Client: A phenylalanine sits among the strands of this site, with a cluster of arginines nearby. The target is a RICIN domain-containing protein from Streptomyces, possibly a single domain of it.

Target sequence: MYRPGRRTYGAVTCSRACLDVAADSRTAGGDVQRWSFNGLGTQDWTLRARGGGHFTLTGRNSGHCPDVENGSGTAGANVRQWYCNAQSAQDWRLENVGRGYYRLVSRSSGQCLDVAEGSRAPGAGVRPWPCNGLQPQTWRLERV

Starting 76-residue minibinder: DITKEMIKSFDKAEKIFEKKYKKFAKSDKKIEKLKKLIEIYEKAEDKYIDFVLDPDSREEYKEEFMELMKELEELQ

Predicted structure:
Amino acid sequence: MYRPGRRTYGAVTCSRACLDVAADSRTAGGDVQRWSFNGLGTQDWTLRARGGGHFTLTGRNSGHCPDVENGSGTAGANVRQWYCNAQSAQDWRLENVGRGYYRLVSRSSGQCLDVAEGSRAPGAGVRPWPCNGLQPQTWRLERV
Amino acid sequence: DITKEMIKSFDKAEKIFEKKYKKFAKSDKKIEKLKKLIEIYEKAEDKYIDFVLDPDSREEYKEEFMELMKELEELQ
Repeated sequence: MYRPGRRTYGAVTCSRACLDVAADSRTAGGDVQRWSFNGLGTQDWTLRARGGGHFTLTGRNSGHCPDVENGSGTAGANVRQWYCNAQSAQDWRLENVGRGYYRLVSRSSGQCLDVAEGSRAPGAGVRPWPCNGLQPQTWRLERV
Repeated sequence: DITKEMIKSFDKAEKIFEKKYKKFAKSDKKIEKLKKLIEIYEKAEDKYIDFVLDPDSREEYKEEFMELMKELEELQ
């Protein structure tokens, strides 16, 4: 249940990059990516509890939810923003890995949200990947 | 485990909210109760999120959540 004016959070890697909606896209299917902090709503996410210890993230600007395409269990499957539909492909468990950092574990695949290939390039994609404890899968959730 | 206990407690809060929401939404004359229900539930969700994201203060957030859970259960 989404309501305007709710708390928002930035999802920030150890390298200070943010989970970001590419090009401020408002379109279902638009890319979700790693981008440098810019203070824009493309990097602001509302958390809503989904039961069983899971949450959805809803983009402040787009109103869409990061979604594992087709609920795929395949490592490297596409993650994009999609209509928020209350399905497991949009549910993420927050696992504390110390010092205020978290892994975001997909309910649909059991895999971790991961910056592709450990890239530090702006615009690098994110994808579900086997949980490996490395920095590309390690996120701080910072209240905005 | 306090984390599992808290997950179950929030799941219970969600079920109570949904049941009472349906009950209060049947009548235009219960709008103020519906607003109060939503207010209590949103505060409880915020404390649950605080519990998840701030492990150093979990006991404090659990206590606040349980007070809000009691309010949720008692709203008629």

How do they meet?

Consultant: Binder helix 1 lies along the target's Ala49 to Gly53. Helix 2 turns acidic side chains toward target Arg3, Arg6, Arg7 and Arg48, and hydrophobic ones toward Phe55 and its neighbours Tyr9, Leu47, Leu94, Tyr102 and Leu141. All structures and effects here come from a prediction model, and real binding may differ. Each design is compared with the template, meaning the best so far.

Client: Does p.Glu42Tyr + p.Asp46Tyr + p.Asp50Tyr leave binding unchanged?

Consultant: No, predicted binding goes down. These helix 2 acids form salt bridges with target Arg3, Arg6 and Arg7. With tyrosines the binder adopts another pose: Tyr42 meets target Arg99 and Gly100, Tyr46 meets Leu94, Asn96 and Tyr102, and Tyr50 hydrogen-bonds to the backbone of Gly53 and Leu94. The charges probably help orient the helix, though no single mutation can be blamed.

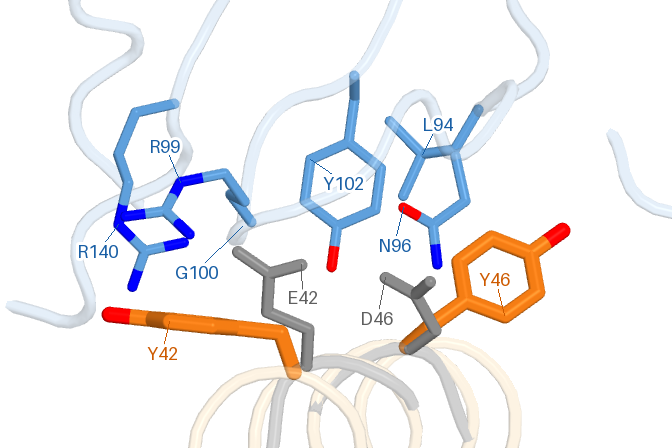
p.Glu42Tyr + p.Asp46Tyr near target Leu94, Arg99 and Tyr102, with the old binder laid onto the new pose, old side chains gray, new ones orange and target residues blue. The close-ups each come from a single predicted structure, whose polar contacts are dashed; some don't hold up in repeat predictions, and the text doesn't count them.

Client: Consider p.Asp11Gly. Does it raise, lower or preserve binding?

Consultant: It lowers predicted binding sharply, leaving no reliable pose. Asp11, in helix 1, rests on target Gly51 and hydrogen-bonds to the backbone of Gly52. Glycine has no side chain to grip that stretch, and may also loosen the helix.

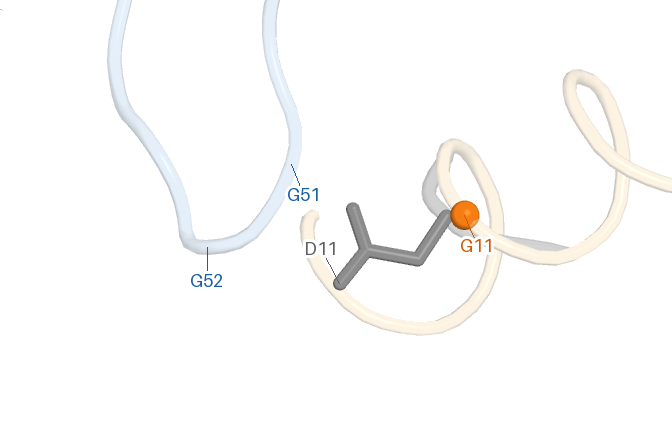
p.Asp11Gly beside target Gly51 and Gly52.

Client: Does p.Tyr48Leu impair binding?

Consultant: Yes, it is predicted to. In helix 2, Tyr48 covers target Ala49 and Phe55, while leucine reaches only Phe55. The broad ring seems better suited to spanning both.

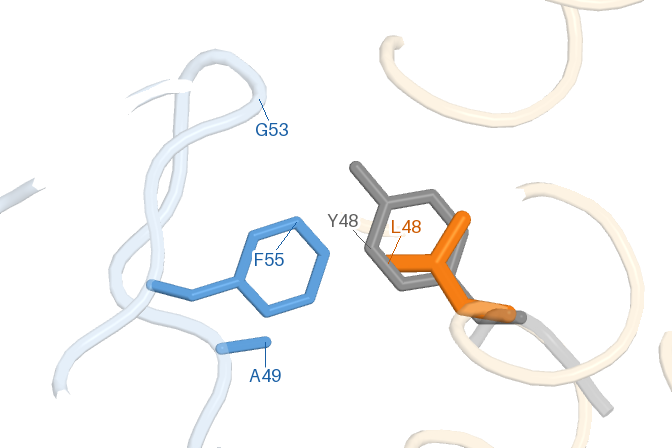
p.Tyr48Leu with target Ala49, Gly53 and Phe55.

Client: Does the p.Leu53Ile variant outperform the template?

Consultant: No, it is expected to underperform. Leu53, at the end of helix 2, nestles against target Tyr9, Tyr102 and Leu141. Isoleucine keeps the backbone hydrogen bond to Tyr102 but stops packing against it. Elsewhere, binder Glu42 loses contact with target Arg6, and binder Asp46 its salt bridge to Arg7. Which loss matters is unclear.

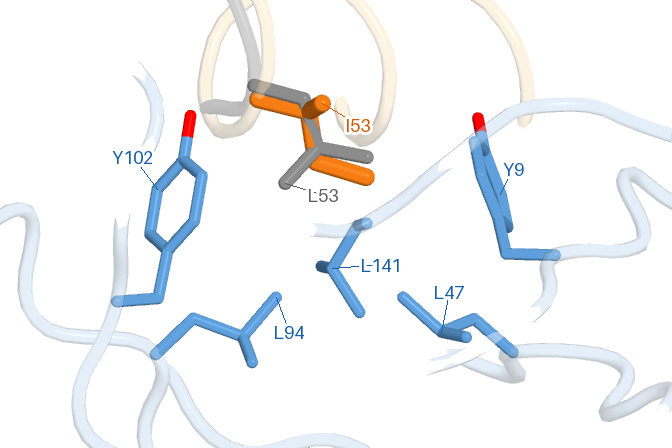
p.Leu53Ile among target Tyr9, Tyr102 and Leu141.

Client: Is binding unchanged by p.Ile49Asn?

Consultant: No, computed binding falls steeply, and the binder cannot be placed with confidence. Ile49, in helix 2, sits against target Tyr9 and Leu47. Asparagine would put a polar amide on that greasy surface, probably giving up water with little in return.

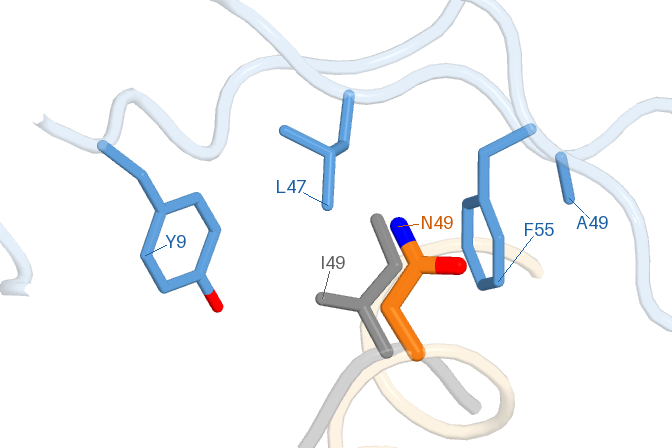
p.Ile49Asn facing target Tyr9, Leu47 and Phe55.

Client: Take p.Glu14Leu + p.Ile40Val + p.Glu63Lys. Is binding raised, lowered or preserved?

Consultant: Raised, in the prediction, so this becomes the template. In helix 1, Glu14 grazes target Gly51, and leucine grazes both Arg50 and Gly51. Positions 40 in helix 2 and 63 in helix 3 have no lasting target contact before or after. Binder Ile49 gains packing against target Arg7. These small shifts do not clearly explain the gain, and no mutation can be credited alone.

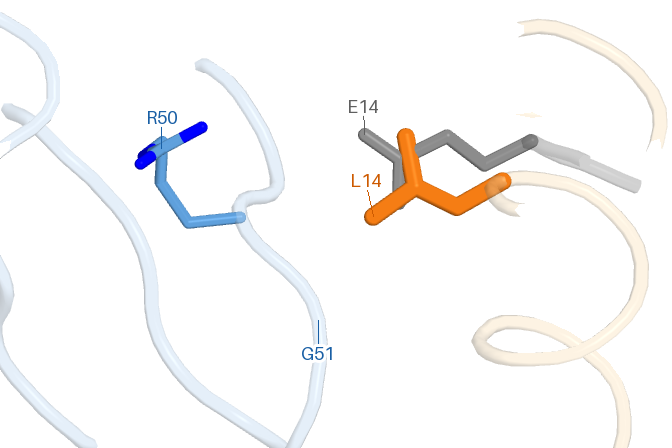
p.Glu14Leu next to target Arg50 and Gly51.

Client: Does p.Glu42Asp weaken binding?

Consultant: No, modelled binding stays about level, and the template stands. Here Glu42 of helix 2 only brushes target Arg3 and Arg48. Aspartate forms salt bridges with Arg6 and Arg7, plus a backbone hydrogen bond to Arg7. The extra contacts bring no evident benefit, perhaps because exposed charge pairs compete with water.

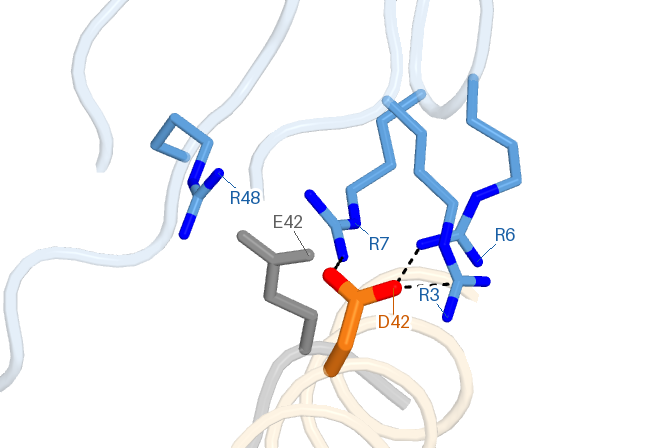
p.Glu42Asp amid target Arg3, Arg6, Arg7 and Arg48.

Client: Does p.Leu53Val bind better than the template?

Consultant: No, they are predicted to perform alike, so leucine stays. Valine keeps target Tyr9 and Leu141 and has a backbone hydrogen bond to Tyr102, but does not pack against it. Binder Lys47 also comes near the like-charged target Arg7. Since valine and isoleucine both give up the Tyr102 packing, that loss alone cannot explain isoleucine's decline, though their templates differ.

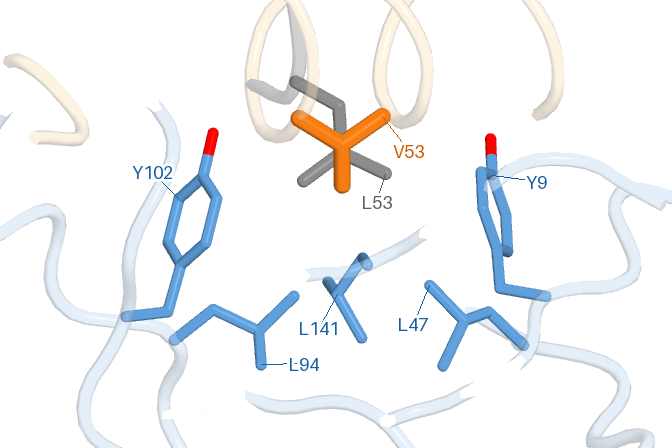
p.Leu53Val with target Tyr9, Tyr102 and Leu141.

Client: Does p.Glu45Asp leave binding as it is?

Consultant: No, it is expected to drop. Glu45, in helix 2, lies against target Arg48 and Ala49, forms a salt bridge with Arg48 and hydrogen-bonds to the Ala49 backbone. Aspartate keeps the hydrogen bond but loses the packing and pairs with Arg6 instead. Binder Ile49 leaves target Arg7, which binder Lys47 approaches. Glutamate's extra carbon apparently supplies useful reach.

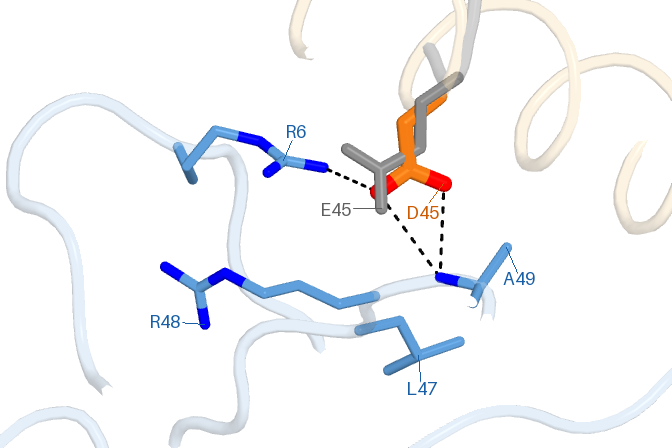
p.Glu45Asp near target Arg6, Arg48 and Ala49.

Client: Consider p.Phe10His + p.Asp50Glu + p.Leu53His. Which way does binding go?

Consultant: Far down, by prediction, with no dependable pose. In the template, Phe10 of helix 1 covers target Ala49, Leu53 occupies its hydrophobic patch, and Asp50 has no persistent contact. Polar histidines at the two packing positions are plausible causes, but the effects cannot be separated.

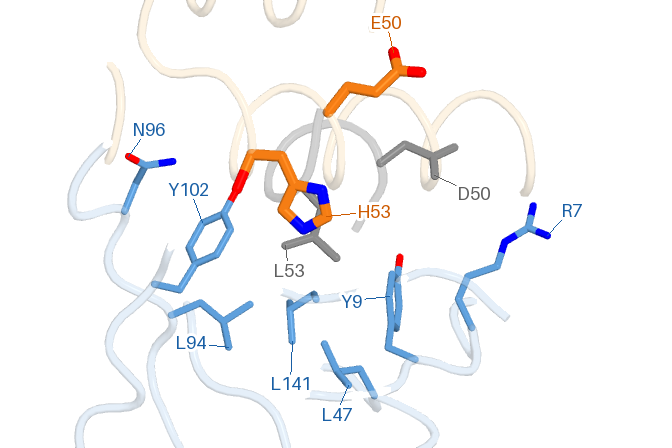
p.Leu53His + p.Asp50Glu near target Arg7, Tyr9, Tyr102 and Leu141.

Client: Does p.Ile7Val + p.Asp11Pro + p.Glu42Lys impair binding?

Consultant: Yes, severely in the model, which settles on no pose. Ile7 of helix 1 rests on target Gly52 and Gly53, and valine is shorter. Proline removes Asp11's hydrogen-bonding side chain and tends to kink helices. Lysine brings positive charge toward the target's arginines. Any of these could contribute.

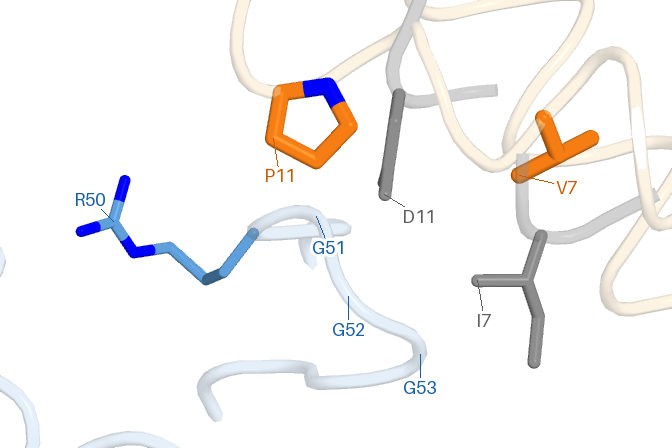
p.Asp11Pro + p.Ile7Val, laid onto the template's pose, beside target Gly51, Gly52 and Gly53.

Client: Does the p.Leu53Asn variant beat the template?

Consultant: No, its predicted binding is far poorer and its placement uncertain. Asparagine is close to leucine in size, but polar. With valine tolerated, this suggests that target Tyr9, Tyr102 and Leu141 need a hydrophobic partner.

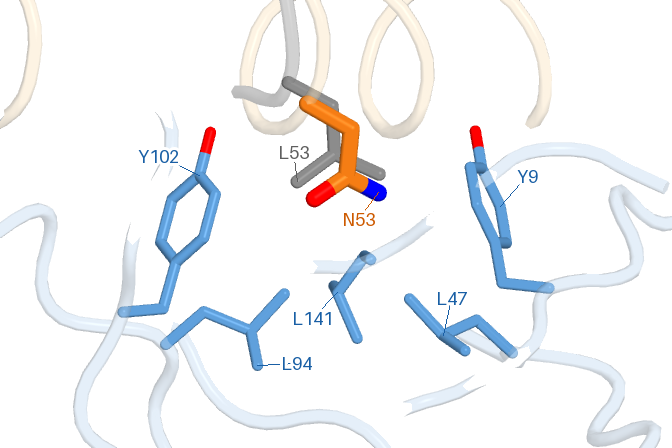
p.Leu53Asn facing target Tyr9, Tyr102 and Leu141.

Client: Does binding stay the same with p.Asp46Phe?

Consultant: No, computed binding declines. Asp46, in helix 2, forms a salt bridge with target Arg6, whereas phenylalanine leans on Gly5 and Arg7. Ring packing seems a poor substitute for charge beside this basic loop.

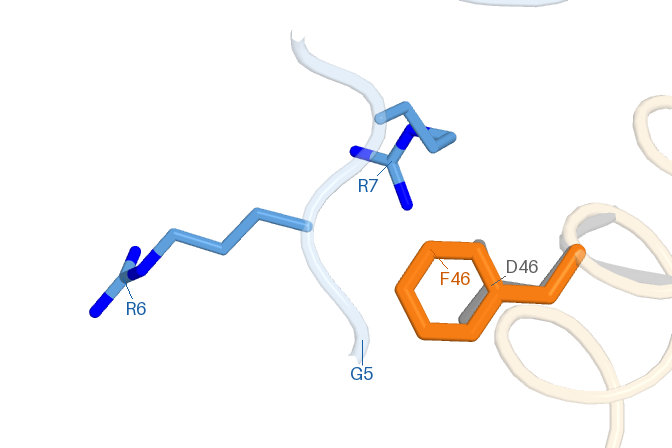
p.Asp46Phe with target Gly5, Arg6 and Arg7.

Client: Take p.Asp11Ser + p.Leu14Glu + p.Leu53Phe. Does it raise, lower or preserve binding?

Consultant: It is expected to lower it greatly, and no convincing pose emerges. Serine may not reach the target Gly52 backbone as Asp11 does. Glutamate restores the starting residue at binder position 14, on the interface rim. Phenylalanine may crowd Leu53's patch despite being hydrophobic. Their separate shares are unknown.

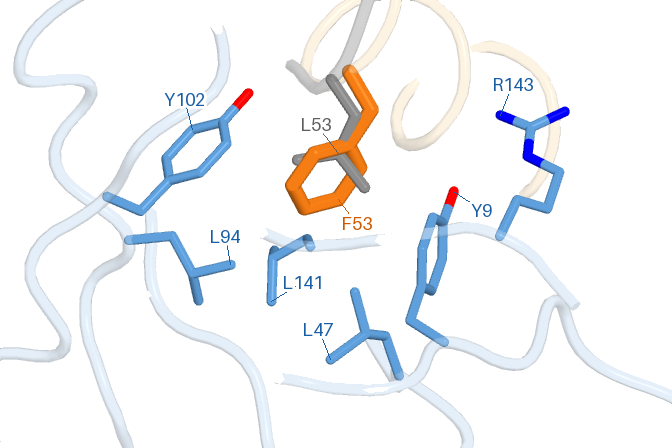
p.Leu53Phe among target Tyr9, Tyr102, Leu141 and Arg143.

Client: Is binding impaired by p.Glu45Arg?

Consultant: Yes, predicted binding suffers badly, with no trustworthy pose. Arginine can replace neither Glu45's salt bridge to target Arg48 nor its role accepting a hydrogen bond from the Ala49 backbone. It probably repels the nearby arginines too. Reversing this charge costs more than shortening the side chain.

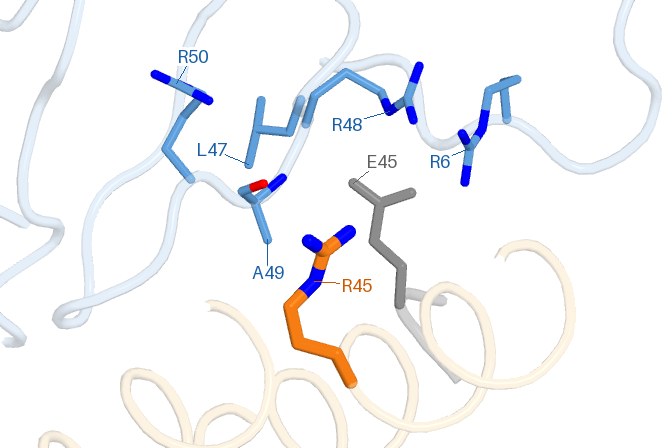
p.Glu45Arg, laid onto the template's pose, near target Arg6, Arg48 and Ala49.

Client: Does p.Glu42Gln + p.Tyr48Ala + p.Leu53Trp outperform the template?

Consultant: No, it falls far short in the prediction, and its pose is unresolved. Glutamine neutralizes an acid near the target's arginines, alanine removes the ring covering target Ala49 and Phe55, and tryptophan may overfill Leu53's patch. The earlier leucine result makes binder position 48 a suspect, without isolating it here.

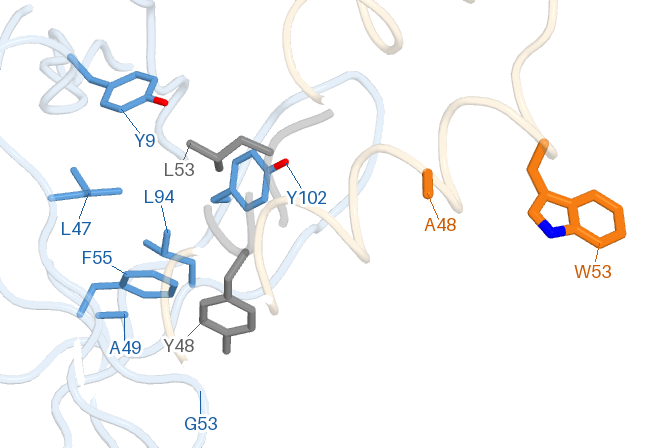
p.Leu53Trp + p.Tyr48Ala, laid onto the template's pose, with target Tyr9, Ala49, Phe55 and Tyr102.

Client: Does p.Tyr48Val leave binding unchanged?

Consultant: No, modelled binding drops heavily. Valine holds no steady contact with the target, losing both Ala49 and Phe55, where leucine at least kept Phe55. Binder Asp46 gains packing on target Arg6, and binder Lys47 nears Arg7. The trend suggests position 48 needs reach as well as hydrophobicity.

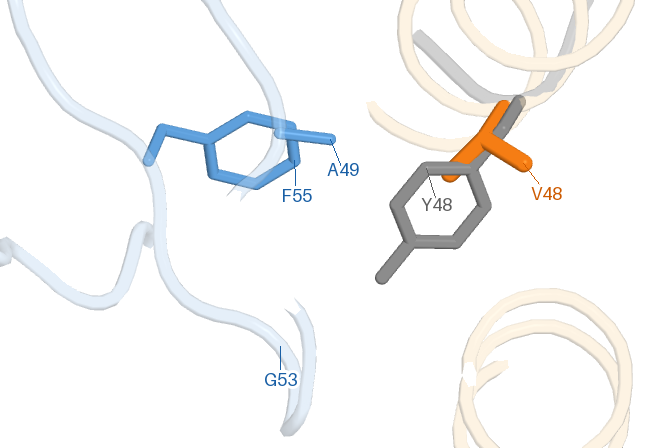
p.Tyr48Val opposite target Ala49, Gly53 and Phe55.

Client: Consider p.Thr3Val. Is binding raised, lowered or preserved?

Consultant: It is predicted to rise, and this becomes the template. Neither residue, near the start of helix 1, makes lasting contact with the target, so contacts do not explain the gain. Swapping a hydroxyl for a methyl might affect the binder's own packing, but that is conjecture.

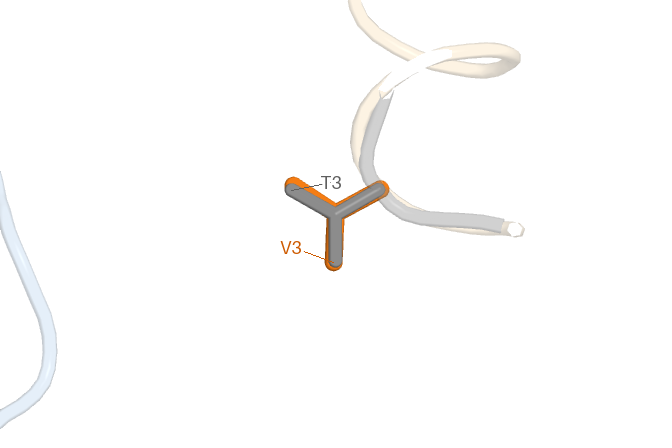
p.Thr3Val, with no target residue close enough to be drawn.

Client: Which design is best overall?

Consultant: The one carrying p.Thr3Val + p.Glu14Leu + p.Ile40Val + p.Glu63Lys. Its predicted binding is far better than the starting design's, and its interface is modelled with confidence.

Final sequence: DIVKEMIKSFDKALKIFEKKYKKFAKSDKKIEKLKKLIEVYEKAEDKYIDFVLDPDSREEYKKEFMELMKELEELQ

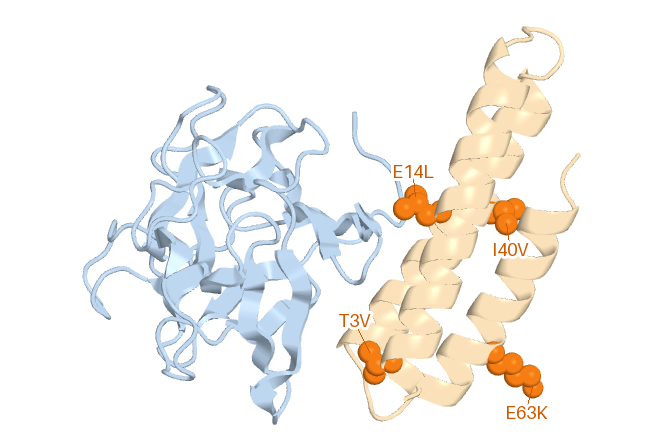
The whole final complex, with the target pale blue, the binder pale orange and side chains that differ from the start as orange spheres.

Client: What does this target want from a binder?

Consultant: The predictions favor a hydrophobic stretch on helix 2. That means a large ring at binder position 48 over target Ala49 and Phe55, isoleucine at 49 against Tyr9, Leu47 and Phe55, and leucine or valine at 53 against Tyr9 and Leu141. Binder Val52 adds packing on target Leu94 and a backbone hydrogen bond to Tyr102, though it is never varied.

They also favor acids facing the arginines: glutamate at binder position 45 to reach target Arg48 and the Ala49 backbone, aspartate at 46, and either acid at 42. On helix 1, they favor Asp11 bonding to the target Gly52 backbone. Binder Ile7 and Phe10 pack nearby, but neither is changed alone.

The predictions disfavor asparagine at binder positions 49 and 53, smaller side chains at 48, glycine at 11, a shortened or reversed charge at 45, and aromatic rings in place of the acids. Isoleucine at 53 also fares worse, and bulky rings there appear only in poorly performing combinations. The predicted gains come from the rim and beyond, with the central side chains left in place.